# Reading a nanobody interface with Prp

The target is the ribosomal processing cysteine protease Prp, and the binder is a nanobody of 113 residues.

Target sequence: MIRAVFGRDRVTVMGHAGYAPKGQDIVCAAASALVFALIGSLRQEENLREVVIRPGYVTAAAKGPCRAELELVRCGLAQLAAQYPQCVEVEGNCR

Starting nanobody: QVQLVESGGGLVQPGRSLRLSCAASGYTVSLGRTAWYRQAPGKQRELVASIYPNGATEYADSVKGRFTISRDNGKNTVYLQMNSLKPEDTAVYYCNVYSPDYWGQGTQVTVSS

The site lies in Prp's loops, around the stretch G18, Y19, A20 and P21, together with M1, Y84, Q86 and C87. Numbering runs sequentially along each chain, not by an antibody scheme. All structures and binding changes here are computed predictions, not experimental observations.

Each variant carries one nanobody mutation and is compared with the parent, the best design so far.

## Y52Q

Does Y52Q make a better, worse or equivalent binder? A far worse one, by prediction. In the parent, this CDR2 tyrosine lies against Prp's Y19, A20 and P21. With glutamine, no reliable binding arrangement emerges. A flexible amide probably cannot replace the broad face that a ring offers these residues.

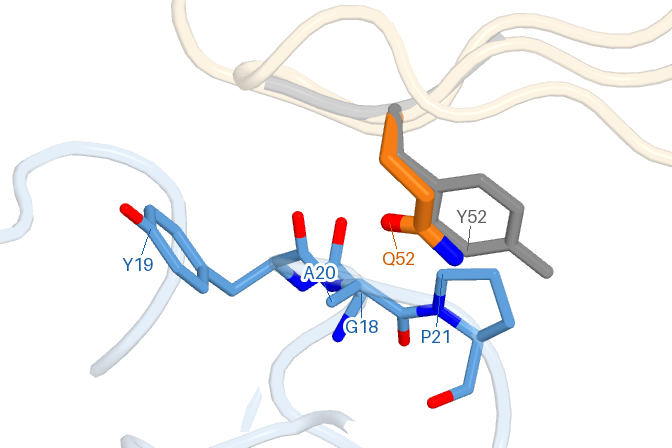
Y52Q laid onto the parent's pose near Prp's G18, Y19, A20 and P21, with the old side chain gray, the new one orange and target residues blue. Throughout, dashed lines are the polar contacts of just the one model drawn; some don't hold up in repeat predictions, and the text doesn't count them.

## P53Y

Is P53Y a good or bad idea for binding? A good one, as predicted affinity rises. The CDR2 proline touches only Prp's Y19. Tyrosine keeps that contact, reaches Y84 and C87, and forms backbone-to-backbone hydrogen bonds with G18 and Y19. Removing proline frees a backbone NH, and the larger ring probably helps bridge the target's loops.

Elsewhere, the nanobody's L31 gains a backbone hydrogen bond to Prp's Q86, and its Y98 gains one to Prp's M1. This variant becomes the parent.

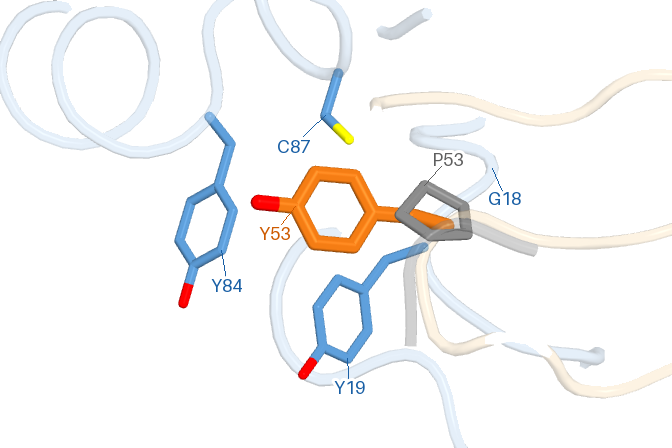
P53Y with Prp's G18, Y19, Y84 and C87.

## Y52G

Would Y52G hurt binding? Yes, it is predicted to hurt badly. The nanobody's Y52 now spans Prp's G18 through P21. Glycine removes that side chain and loosens the backbone, either of which could explain why the complex cannot be placed with confidence.

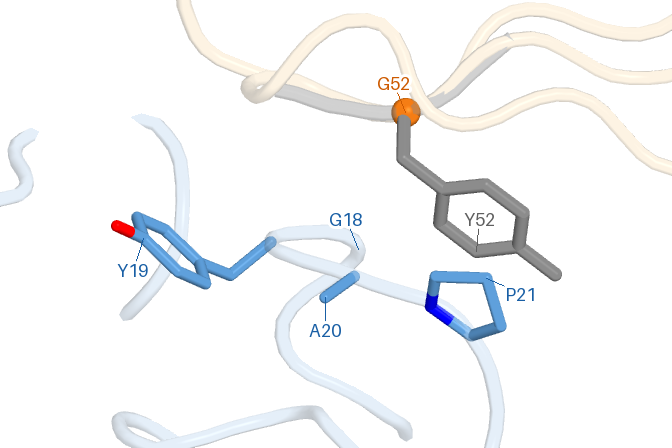
Y52G laid onto the parent's pose near Prp's G18, Y19, A20 and P21.

## Y53I

Is it true that Y53I leaves binding unaffected? No, computed binding drops sharply. The tyrosine contacts Prp's Y19, Y84 and C87, whereas isoleucine yields no dependable pose. Being hydrophobic seems insufficient here, perhaps because a short, branched side chain lacks the ring's reach.

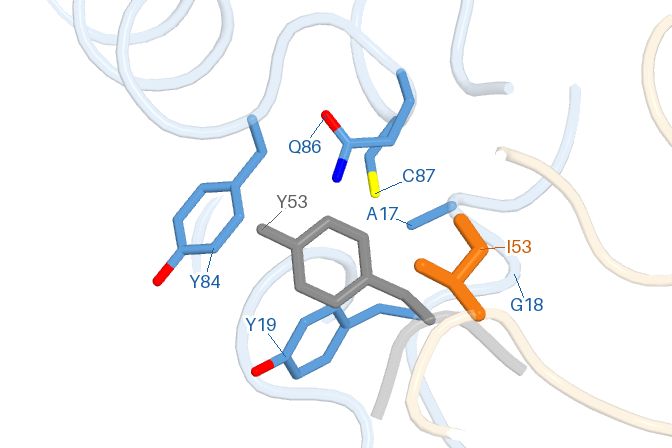
Y53I with Prp's G18, Y19, Y84 and C87 among the surrounding residues.

## S99V

Is S99V positive, negative or null for affinity? Strongly negative, the prediction says. This CDR3 serine touches Prp's M1 and hydrogen-bonds to its backbone. Valine leaves the docking uncertain. The missing hydroxyl or the added bulk could be responsible, and this variant cannot separate them.

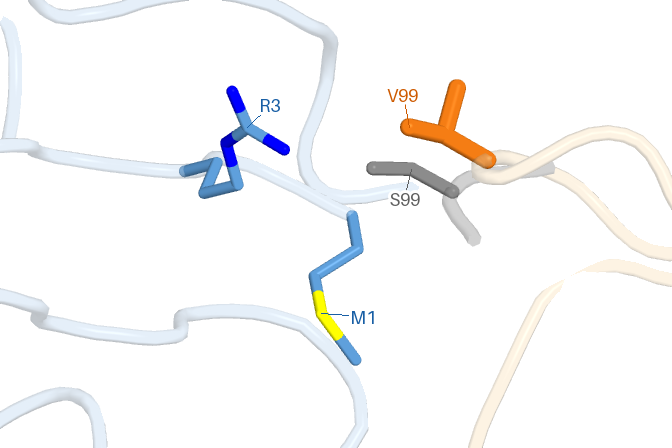
S99V with Prp's M1 and R3.

## Y52R

Does Y52R give tighter, looser or the same binding? Much looser, as modelled. Tyrosine's contacts with Prp's G18 through P21 give way to an unsettled pose. Arginine is long and has a flat tip, but its charge and flexibility probably suit this uncharged stretch poorly.

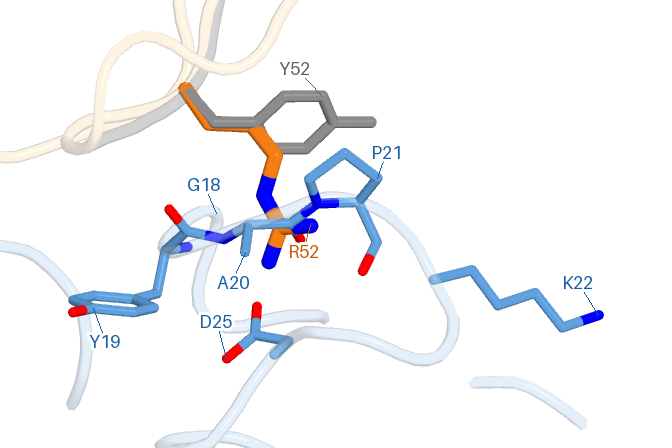
Y52R laid onto the parent's pose near Prp's G18 through K22 and D25.

## L31K

Is the L31K variant better, worse or equivalent as a binder? Better, by prediction. The CDR1 leucine rests against Prp's Q86 and makes a backbone hydrogen bond to it. Lysine keeps the bond but gives up the packing, and the backbone bond between the nanobody's Y98 and Prp's M1 also disappears.

These contacts do not explain the gain. Lysine may simply suit a water-exposed position better than leucine does. L31K joins P53Y in the parent.

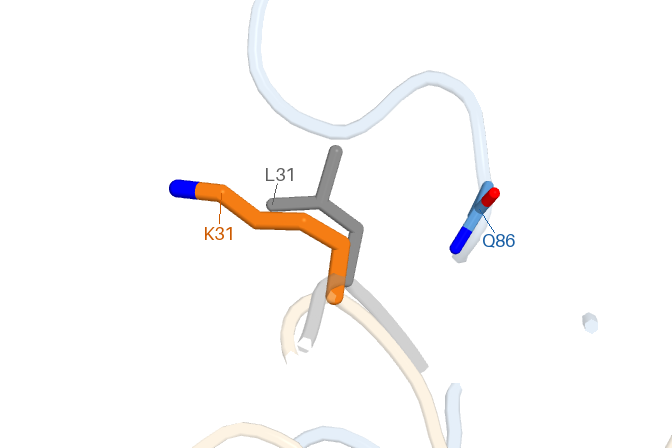
L31K with Prp's Q86.

## Y53A

Is Y53A a good move or a bad one? A bad one, with a steep fall in predicted binding. Alanine retains the backbone hydrogen bonds to Prp's G18 and Y19 and still touches Y19, but it no longer reaches Y84 or C87. The backbone bonds alone therefore seem insufficient, which points to the ring's packing as a major contribution.

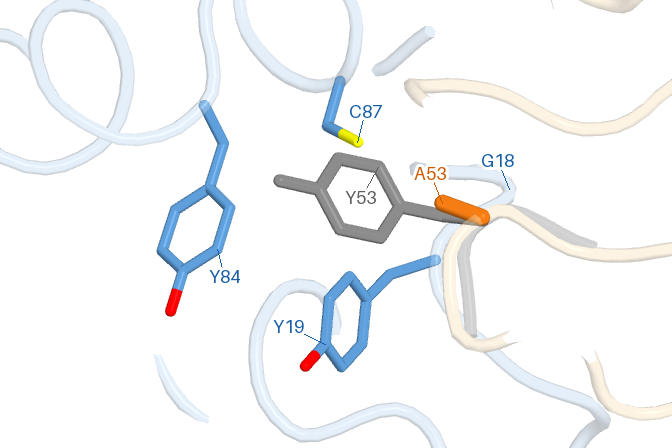
Y53A with Prp's G18, Y19, Y84 and C87.

## Y52D

Would Y52D weaken the nanobody's hold? Yes, a large loss is expected. The ring covering Prp's G18 through P21 becomes a short carboxylate, and no credible pose is found. Aspartate offers little nonpolar surface, and shielding its charge from water here is probably costly.

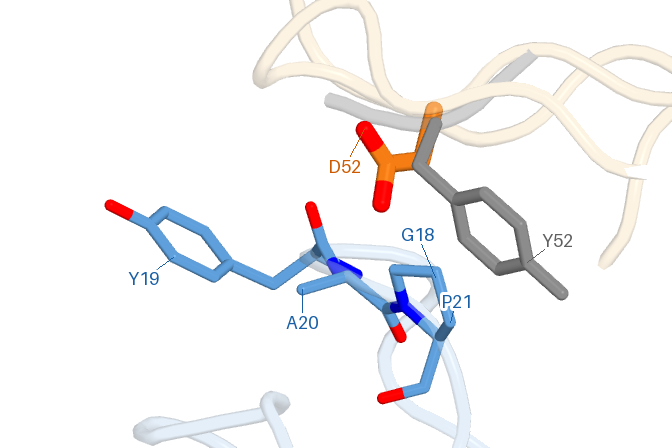
Y52D laid onto the parent's pose near Prp's G18, Y19, A20 and P21.

## R33V

Is binding indifferent to R33V? No, it is predicted to fall a long way. Arginine and valine at this CDR1 position both touch Prp's G18, so the contacts leave the loss unexplained. Arginine's length or charge may matter, possibly by supporting neighboring nanobody loops.

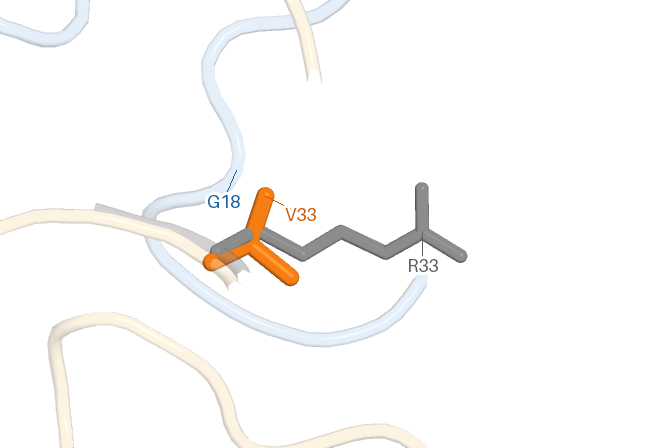
R33V with Prp's G18.

## Y53E

Does Y53E rate as positive, negative or null? Heavily negative for computed affinity. Like alanine, glutamate keeps the backbone bonds to Prp's G18 and Y19 and the contact with Y19, while losing Y84 and C87. Since neutral and acidic replacements share this pattern, the missing ring is a likelier common cause than charge.

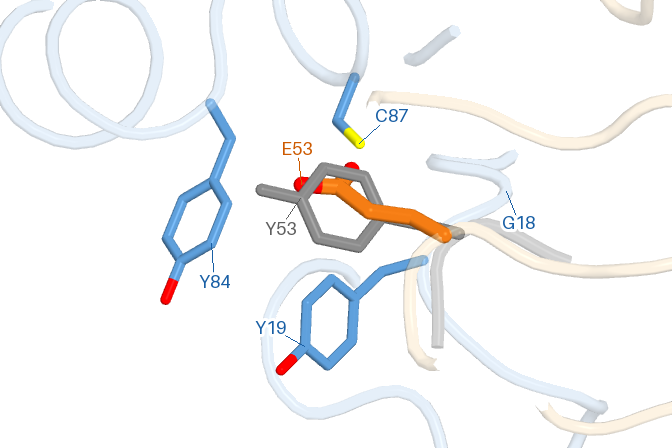
Y53E with Prp's G18, Y19, Y84 and C87.

## Y52W

What is the verdict on Y52W: tighter, looser or the same? Looser in the prediction, though by less than the earlier replacements here. Tryptophan preserves tyrosine's contacts with Prp's G18, Y19, A20 and P21, suggesting that an aromatic face sustains the pose. The contacts do not show why it falls short, but the larger ring may fit less neatly, or the hydroxyl may be missed.

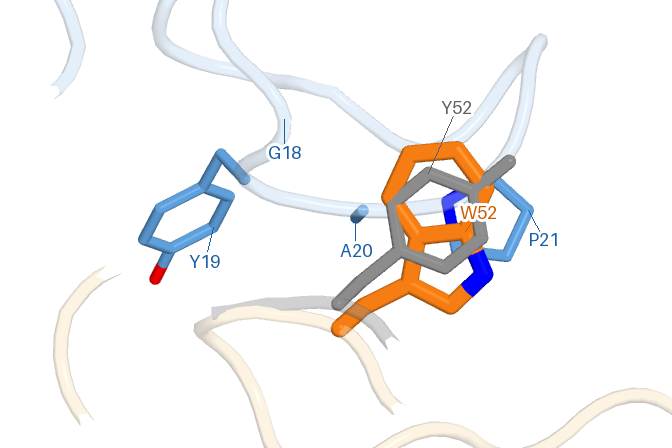
Y52W with Prp's G18, Y19, A20 and P21.

## Y52V

Does Y52V yield a better, worse or equivalent binder? The modelled binder is far worse. Where tyrosine covers Prp's G18 through P21, valine supports no trustworthy pose. Set beside tryptophan, this suggests that the position needs a broad, flat surface, which a small hydrophobic group cannot supply.

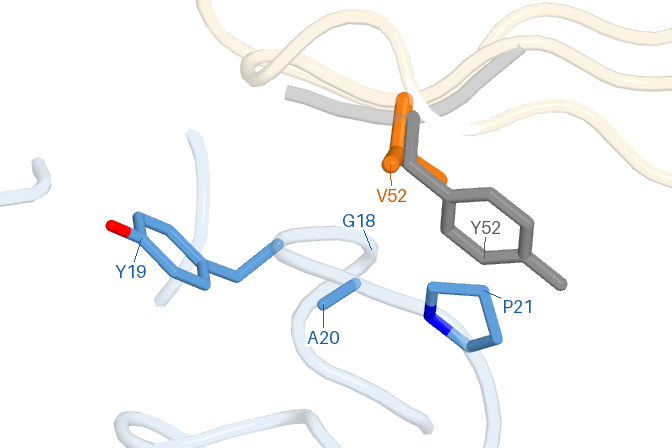
Y52V laid onto the parent's pose near Prp's G18, Y19, A20 and P21.

## G32L

Is G32L a good or bad idea? A bad one, since expected binding drops greatly. This CDR1 glycine only grazes Prp's G18 and Q86, and with leucine the complex has no convincing arrangement. There may be no room for a side chain, or the loop may need a backbone shape that glycine adopts easily.

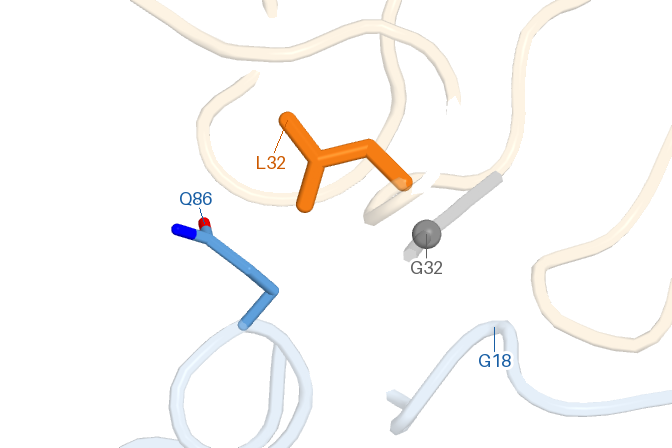
G32L with Prp's G18 and Q86.

## Y53P

Would Y53P harm binding? Yes, severely, according to the prediction. Restoring the starting proline leaves this position touching only Prp's Y19, without the backbone bonds or the contacts with Y84 and C87. The nanobody's R33 and Y52 also lose touch with Prp's G18, so position 53 appears to help seat its neighbors.

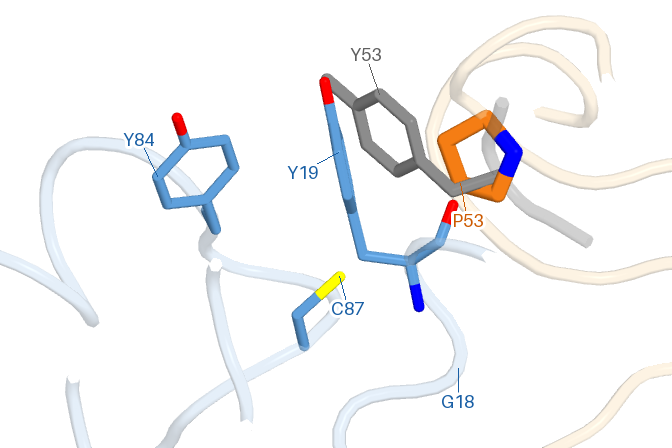
Y53P with Prp's G18, Y19, Y84 and C87.

## Y53K

Is it true that Y53K makes no difference? No, predicted binding declines steeply. The tyrosine's bridge from Prp's Y19 to Y84 and C87 is removed, and the pose becomes unreliable. Lysine has length, but its flexible, charged chain is probably a poor substitute for a rigid ring.

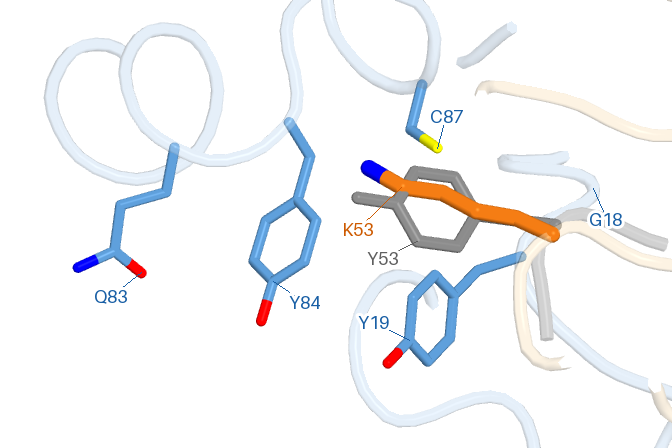
Y53K with Prp's G18, Y19, Q83, Y84 and C87.

## Y98G

Is Y98G positive, negative or null for affinity? Positive, by computation. In the parent, this CDR3 tyrosine leans against Prp's G15 and H16, whereas glycine makes no persistent target contact. Lost contacts do not account for an improvement. The ring may fit awkwardly, or glycine may let CDR3 relax. Y98G is carried forward.

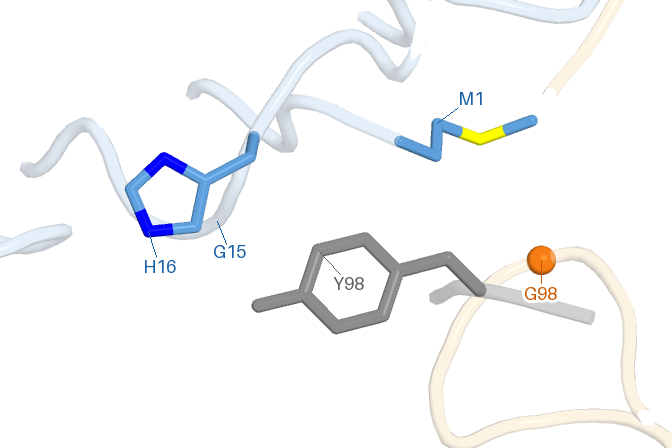
Y98G with Prp's M1, G15 and H16.

## The resulting design

The best design combines L31K, P53Y and Y98G. It is predicted to bind far better than the starting nanobody, with a confidently modelled interface.

Final nanobody: QVQLVESGGGLVQPGRSLRLSCAASGYTVSKGRTAWYRQAPGKQRELVASIYYNGATEYADSVKGRFTISRDNGKNTVYLQMNSLKPEDTAVYYCNVGSPDYWGQGTQVTVSS

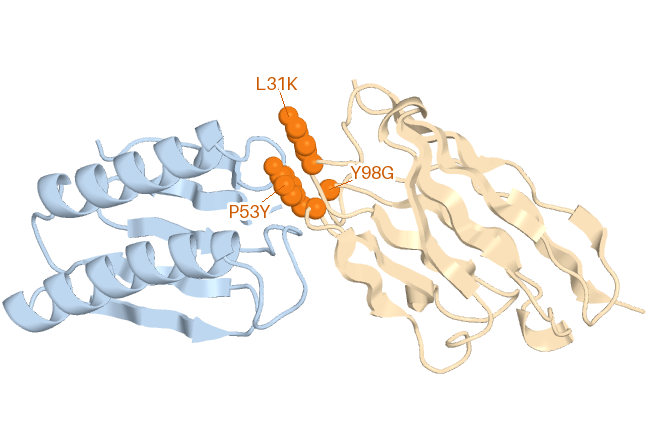
The final complex, with Prp pale blue, the nanobody pale orange and side chains that differ from the start as orange spheres.

## What Prp wants from a binder

The predictions favor an interface led by CDR2, with tyrosines at 52 and 53. The nanobody's Y52 covers Prp's G18 through P21, while Y53 pairs with the backbone of G18 and Y19 and reaches Y84 and C87. Alongside them, the nanobody's N54 hydrogen-bonds to the backbone of Prp's Y19, and its A56 and E58 touch Prp's P21, though these positions are not varied.

In CDR1, Y27 contacts Prp's Q86, and T28 and K31 make backbone hydrogen bonds to it. The predictions prefer lysine to leucine at 31, glycine to leucine at 32, and arginine to valine at 33. CDR3 contributes no steady contact in the final design, and glycine is favored over tyrosine at 98. Serine is preferred to valine at 99, although that comparison comes from a parent in which it still touches Prp's M1.

Above all, the predictions argue against losing the rings at 52 and 53, where every nonaromatic replacement tried brings a large computed loss. Even tryptophan at 52 falls short of tyrosine.